Mutating a minibinder against a Ruminococcus DUF3846 protein

The target is a DUF3846 domain-containing protein from Ruminococcus sp.

Target sequence: MNSEQFALLRIPSYGRMQMIPLTEKDVSERMLAGLLETDVTERMRVPAVPDSFPPDAVLCYFIDARGGERELPVNFIGTCFYHTGCPIYGDLILAICAQDSDLAAISGFTAEQYQTLADWLTEQFGSYLDRPENLS

Starting binder sequence: SFREEVEELEREVEEAESEEEKLRILLKFLGENADNFGKRFSKEDIDELREMLEELAENYRREKRRRRQ

In silico complex, binder last:
């Protein structure tokens, strides 16, 4: 077996989308809280998924639940795609949830899923992603 | 033209009476156009939209803080 590669996708407020490699498929809330440098995360279902993504996938984003209060910088890409009537503040991490529930198990993307999602986002934000601060 | 759409947005935002409504107008525009940013908007237009979002989001956060006091 070549190791199955699992990853999370981070969309930062500034800079390039980042792959976060995982040693295993399962992801804990504590891991996400650490990655987002917070004690409290908030998960929200992503309302739109790429057509090539499995139709039963529940995509979620995770953010610092106190991002607005902490005056974290606004996340432009996240706000454009994933807002629920409010701006999204701070870095945003995408993952798969077993169901649309705060208690649902969280897993990373397979390499194929990750690449599909990253390609789709790149297609939608091409000119924005070419900004100098986003290329490095 | 896409520039005309941004100019119309700017007028609607200017005419809004509250920071909450200005932000709501901008968020609606961003959501409606998110799947076309790479195709429809110049780099300058996207930069302007980002700056508007940063300003309106900050103004809204400041307004919420004042109301809690």
């Amino acid at each position: 077996m070549n190791s199955e590669q699992f990853a999370l996708l981070r969309i930062p407020s500034y800079g390039r989308m980042q792959m976060i490699p995982l040693t295993e498929k399962d992801v804990s809330e504590r891991m996400l809280a650490g990655l987002l440098e917070t004690d409290v995360t908030e998960r929200m279902r992503v309302p739109a998924v790429p057509d090539s993504f499995p139709p039963d996938a529940v995509l979620c984003y995770f953010i610092d639940a106190r991002g607005g209060e902490r005056e974290l910088p606004v996340n432009f890409i996240g706000t454009c795609f994933y807002h629920t009537g409010c701006p999204i503040y701070g870095d945003l991490i995408l993952a798969i949830c077993a169901q649309d529930s705060d208690l649902a198990a969280i897993s990373g993307f397979t390499a194929e899923q990750y690449q599909t999602l990253a390609d789709w986002l790149t297609e939608q934000f091409g000119s924005y992603l070419d900004r100098p601060e986003n290329l490095s | 033209s896409f520039r005309e759409e941004v100019e119309e947005l700017e007028r609607e935002v200017e005419e809004a009476e509250s920071e909450e409504e200005k932000l709501r107008i901008l968020l609606k525009f961003l959501g409606e156009n998110a799947d076309n940013f790479g195709k429809r908007f110049s780099k300058e237009d996207i930069d302007e939209l980002r700056e508007m979002l940063e300003e309106l989001a900050e103004n809204y956060r400041r307004e919420k803080r004042r109301r809690r006091q």

All structures and outcomes here are computed predictions, and none is a laboratory measurement.

The starting design serves as the reference, and the first variant makes the mutation L53I in the binder's third helix, where the leucine rests against target V74, F76 and T79. Computed binding goes down. Of these partners, isoleucine keeps only V74. The two side chains are the same size, but isoleucine branches closer to the backbone, which probably makes it a poorer shape for reaching F76 and T79.

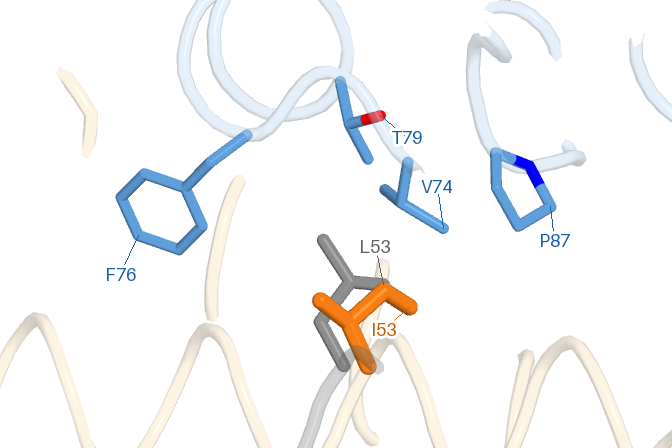
L53I beside target V74, F76, T79 and P87, with the old side chain in gray, the new one in orange and the target's residues in blue. Throughout, dashed lines are the polar contacts of just the one model drawn; a bond that most other predictions lack is treated as absent in the text.

The next variant combines L23K and E54V. Binder L23, in the second helix, lies against target P87, while E54, in the third, forms a hydrogen bond with target Y14. This pair underperforms the reference in silico by a wide margin. The lysine only grazes target G85, C86 and P87, and the valine hardly reaches target V74. A hydrophobic contact and a polar one disappear together, so either loss could be responsible.

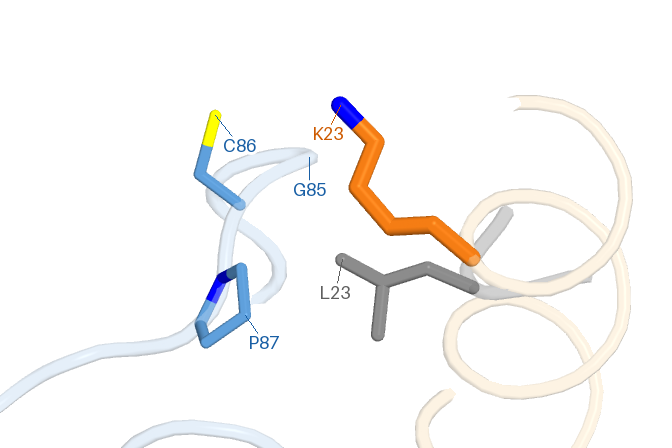
L23K with target G85, C86 and P87.

Now consider L27A together with A57T. Binder L27 sits against the target loop at G85 and C86, with a backbone hydrogen bond to target H83, and binder A57 touches target P87 and Y89. The variant is superior by the score and becomes the reference, so both mutations carry forward. A27 still meets G85 and C86, the hydrogen bond to H83 now involves binder G31, and T57 contacts target V74. A smaller residue may let the second helix settle against the loop, but we cannot divide the credit between the mutations.

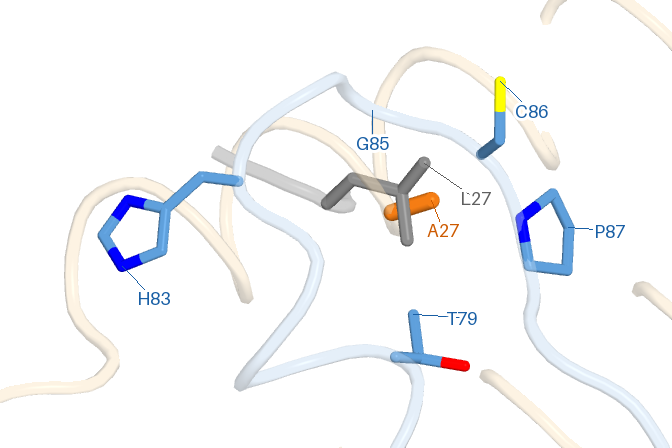
L27A with target T79, H83, G85, C86 and P87.

R50K and R61L replace arginines in the third helix. Binder R50 lies on target F76 and Y128, close to the like charge of target R131. Binder R61 contacts target E71 and Y89 and donates hydrogen bonds to the backbone of target E71 and L72. With both replaced, computed binding falls. K50 keeps the same neighbors and the same charge, whereas L61 retains only a contact with E71. The lost hydrogen bonds are a plausible cause, though lysine may also contribute.

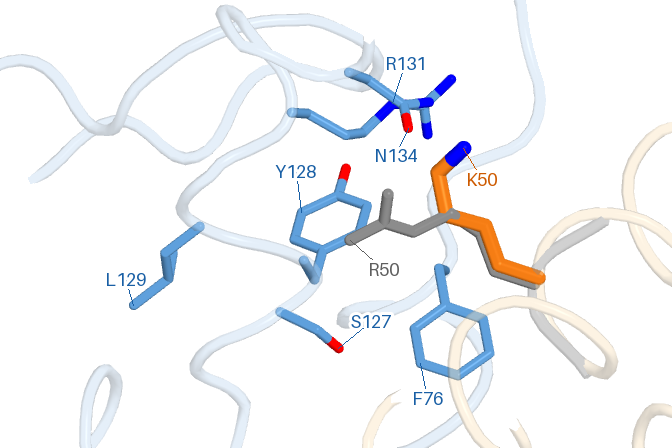
R50K with target F76, Y128, R131 and neighboring residues.

R50A, made alone, trims that same arginine beside target F76, Y128 and R131 to a methyl group. It outperforms the reference in silico and is kept. Alanine touches all of these residues, and binder D47 regains a salt bridge to R131 that it had in the starting design. Binder I46 also shifts from F76 toward target S127 and Y128. Removing a long, positive side chain likely relieves both crowding and repulsion next to the target's arginine.

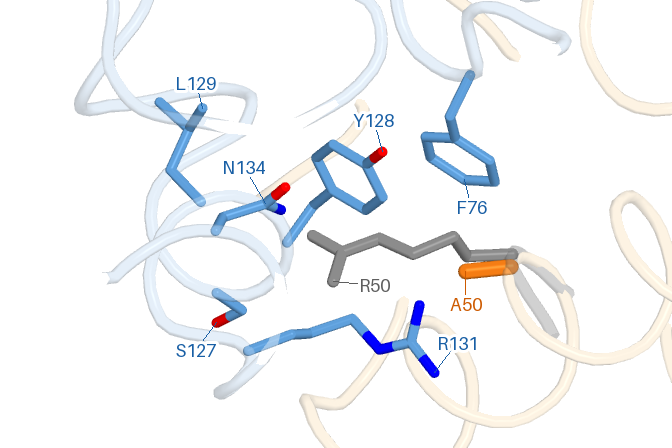
R50A with target F76, Y128, R131 and neighboring residues.

The following variant pairs L49M with R61T. Binder L49 makes only marginal contact with target F76, and R61 still holds the backbone of target E71 and L72 while leaning on target Y89. Computed binding drops sharply. Methionine is as marginal as leucine was, but threonine touches only E71. This again points toward the long reach and hydrogen bonding of arginine at position 61, although that residue has not been mutated on its own.

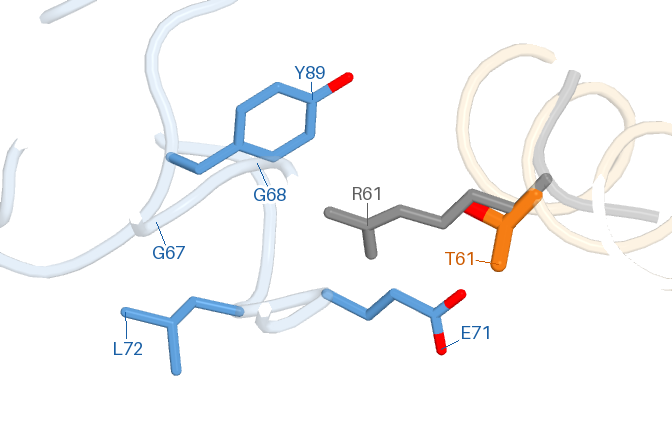
R61T with target G67, G68, E71, L72 and Y89.

K28R and D35I both lie in the second helix, where binder K28 brushes target G85 and D35 brushes target Q124. The variant scores about level with the reference, which stays as it is. R28 remains at the fringe of G85, and I35 comes only faintly into contact with target A48. A hydrophobic side chain presumably gains little where it has almost no surface to cover.

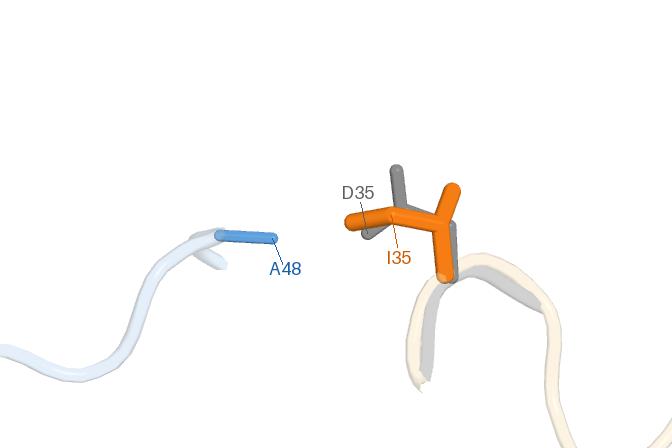
D35I with target A48.

K28R is then tested alone, again replacing the lysine at the edge of target G85. Computed binding is essentially unchanged. Arginine preserves the positive charge and the slight contact. Reading this alongside the previous variant suggests that D35I is also close to neutral, and that the pair was not hiding a gain canceled by a loss.

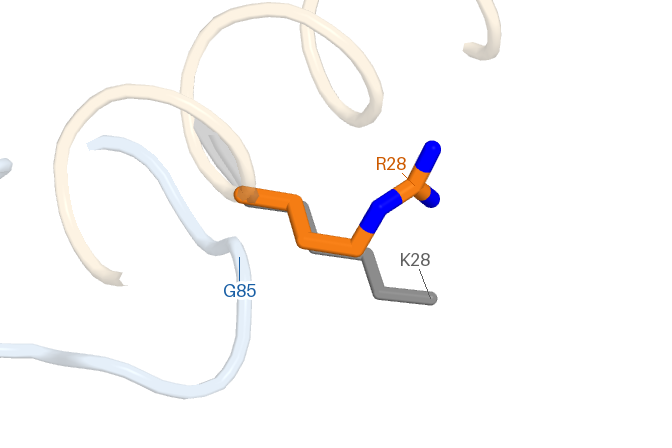
K28R with target G85.

G31P mutates a glycine in the second helix that lies near target T79, C80, Y82 and H83 with little direct contact. Computed binding goes up, and this variant becomes the reference. The proline ring sits against C80, Y82 and H83, while binder R24 and K28 now press on target G85. Proline often disrupts helices because it lacks a backbone NH. Here its compact ring seems to fill a space that glycine leaves empty, and its rigidity may help position the helix.

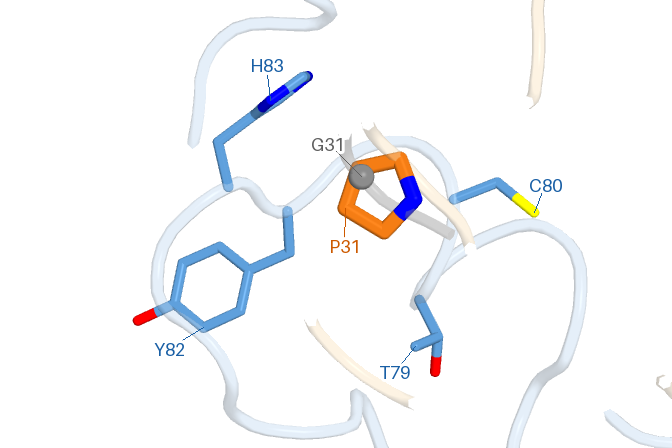
G31P with target T79, C80, Y82 and H83.

L49V shortens a binder leucine that, in the current reference, rests on target F76. In silico, the variant performs much like the reference and is not adopted. Valine retains only a glancing contact with the aromatic ring. Since that weakening costs little, position 49 probably lies at the edge of the hydrophobic patch.

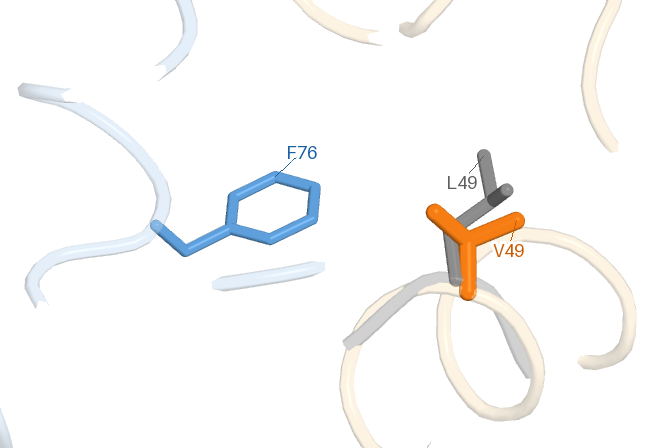
L49V with target F76.

T57F puts an aromatic ring in place of the binder threonine that touches target V74. The result is far inferior by the score. Phenylalanine reaches target P73, V74 and Y89, but binder R61 loses its hydrogen bond to the backbone of target E71, and binder R24 and K28 lose contact with target G85. A site that accommodates alanine or threonine may be too tight for this ring, so that extra local contact disturbs the fit elsewhere.

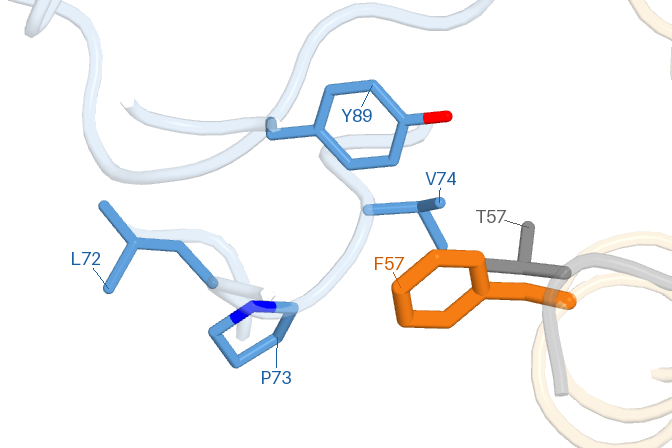
T57F with target L72, P73, V74 and Y89.

G38L falls in the loop after the binder's second helix, where the glycine makes a backbone-to-backbone hydrogen bond with target Q124. The variant underperforms badly in silico. Leucine contacts target Q124 and F125, but the hydrogen bond is gone, as are the contacts of binder R24 with target G85 and binder I46 with target S127. Glycine can adopt backbone angles and make close approaches that other residues cannot, and this loop probably depends on that freedom.

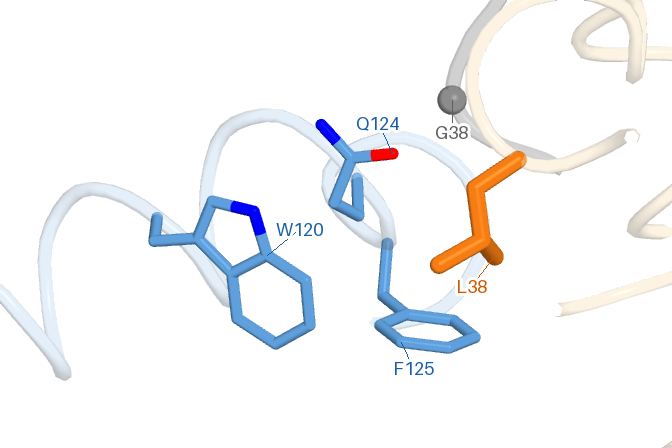
G38L with target W120, Q124 and F125, showing the old binder laid onto the new pose.

E54D shortens an acidic side chain by one carbon. In the reference, binder E54 touches target Y14 and forms a salt bridge with target R131, but it also sits near the negative charge of target E133. Computed binding holds roughly steady, and the glutamate stays. Aspartate contacts Y14 and hydrogen bonds to it, while giving up both charge interactions. These gains and losses may simply balance.

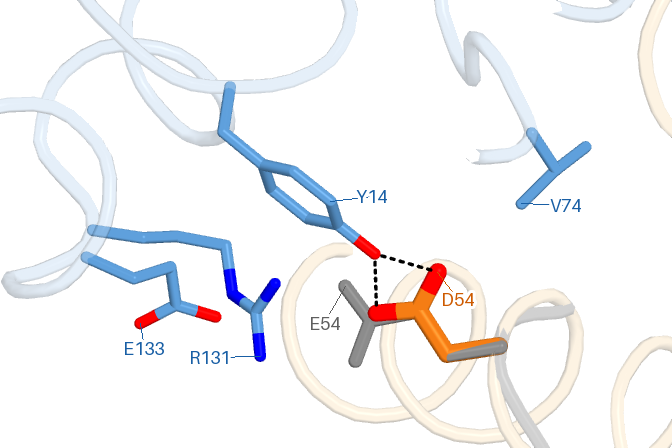
E54D with target Y14, V74, R131 and E133.

With I46Q, a polar amide replaces the binder isoleucine lying against target S127 and Y128. There is a large fall in computed binding. Glutamine keeps S127 but loses Y128. Farther away, binder P31 separates from target C80, R24 from target G85, and E51 from target R131. The likely explanation is that a hydrophobic group against the tyrosine ring helps seat the whole binder, a role that glutamine fills poorly.

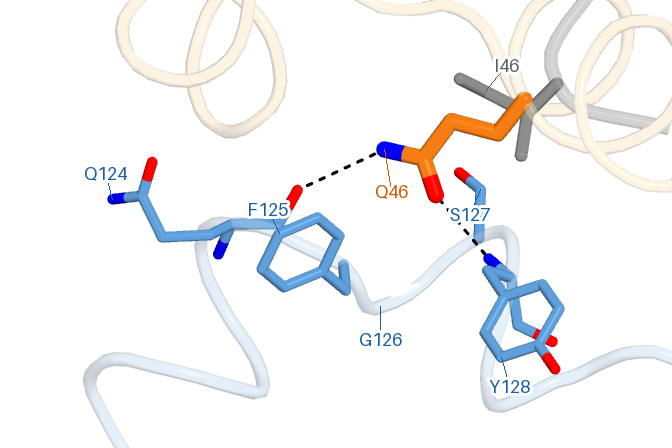
I46Q with target Q124, F125, G126, S127 and Y128.

A50K lengthens the binder alanine that nestles against target F76, Y128 and R131. By the score, this variant is inferior to the reference. Lysine keeps F76 and Y128, but binder I46 moves off target S127 and Y128 toward F76, and the salt bridge from binder E51 to R131 breaks. Alanine has now outperformed both arginine and lysine here, consistent with a site that disfavors long, positive side chains. These comparisons cannot separate size from charge.

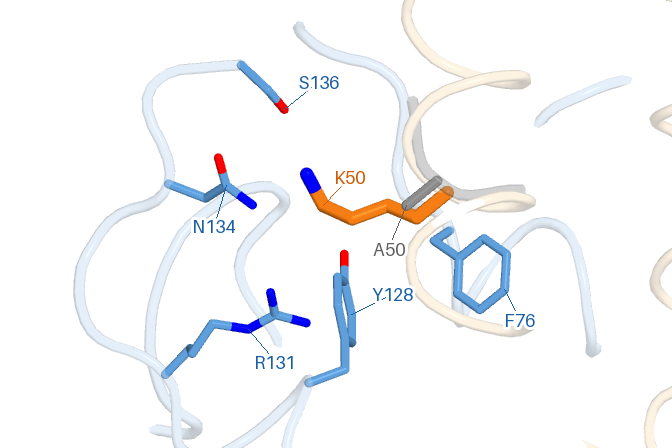
A50K with target F76, Y128, R131, N134 and S136.

E51R reverses the charge of the binder glutamate that forms a salt bridge with target R131. Computed binding shows no clear change, and the reference is retained. The new arginine scarcely contacts R131, and binder D47 now lies near the like charge of target E133. The contacts alone do not explain this tolerance, although binder D47 and E54 may supply enough negative charge around R131.

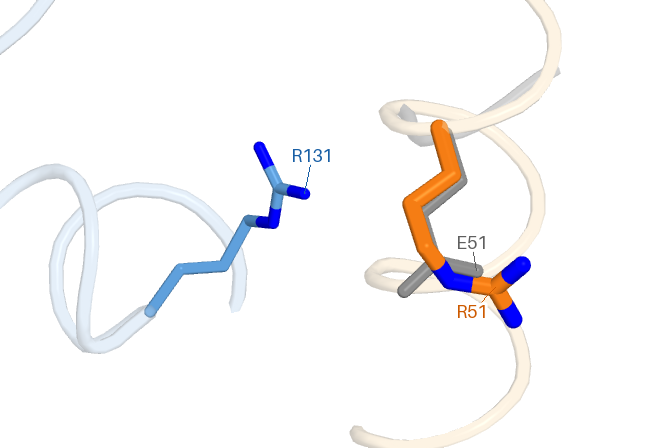
E51R with target R131.

K43R swaps one positive residue for another in the third helix, where the binder lysine only skims target S127. The variant ties with the reference in silico, or nearly so, and is not carried forward. Arginine reaches target D130, making a salt bridge and a hydrogen bond to its backbone. Such bonds at the rim of an interface compete with water, which may be why they add so little.

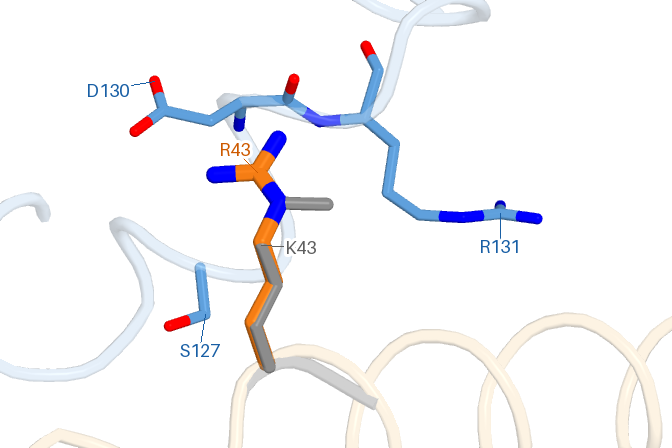
K43R with target S127, D130 and R131.

The best design overall carries L27A, G31P, R50A and A57T. It is far superior to the starting design by the score, and its interface is predicted with confidence.

Final binder sequence: SFREEVEELEREVEEAESEEEKLRILAKFLPENADNFGKRFSKEDIDELAEMLEELTENYRREKRRRRQ

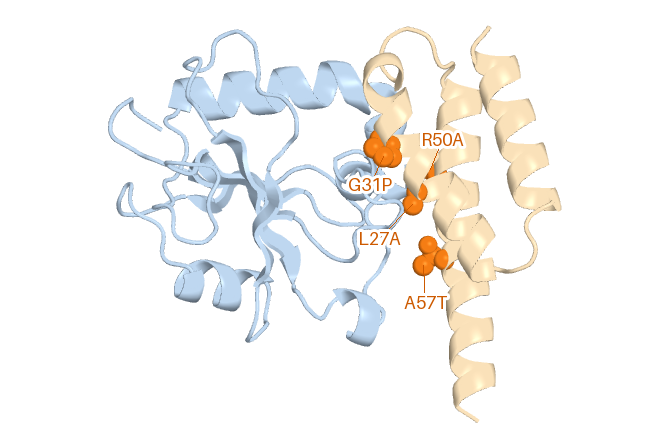
The final complex, with the target in pale blue, the binder in pale orange and the side chains that differ from the start as orange spheres.

The predictions favor a binder that covers the target's hydrophobic surface with closely fitted side chains. Leucine is preferred to isoleucine at binder position 53, against target V74 and F76, and isoleucine to glutamine at 46, against target Y128. Binder L30, A34 and F37 cover the patch around target F76, C80 and F125, though none was mutated. Compact residues suit the close approaches: proline at 31 against target C80, Y82 and H83, alanine at 50 beside target R131, and glycine at 38 for the backbone hydrogen bond to target Q124.

On less direct evidence, from paired mutations, the predictions also favor binder L23 and A27 along the target loop from G85 to P87, T57 against target V74, an acidic residue at 54 near target Y14, and R61 reaching the backbone of target E71 and L72. Binder positions 28, 35, 43, 49 and 51 tolerate at least some substitution. The changes that the predictions argue against are bulk at 38 or 57, a long positive side chain at 50, a polar one at 46, and probably any loss of the hydrogen bonds made by R61.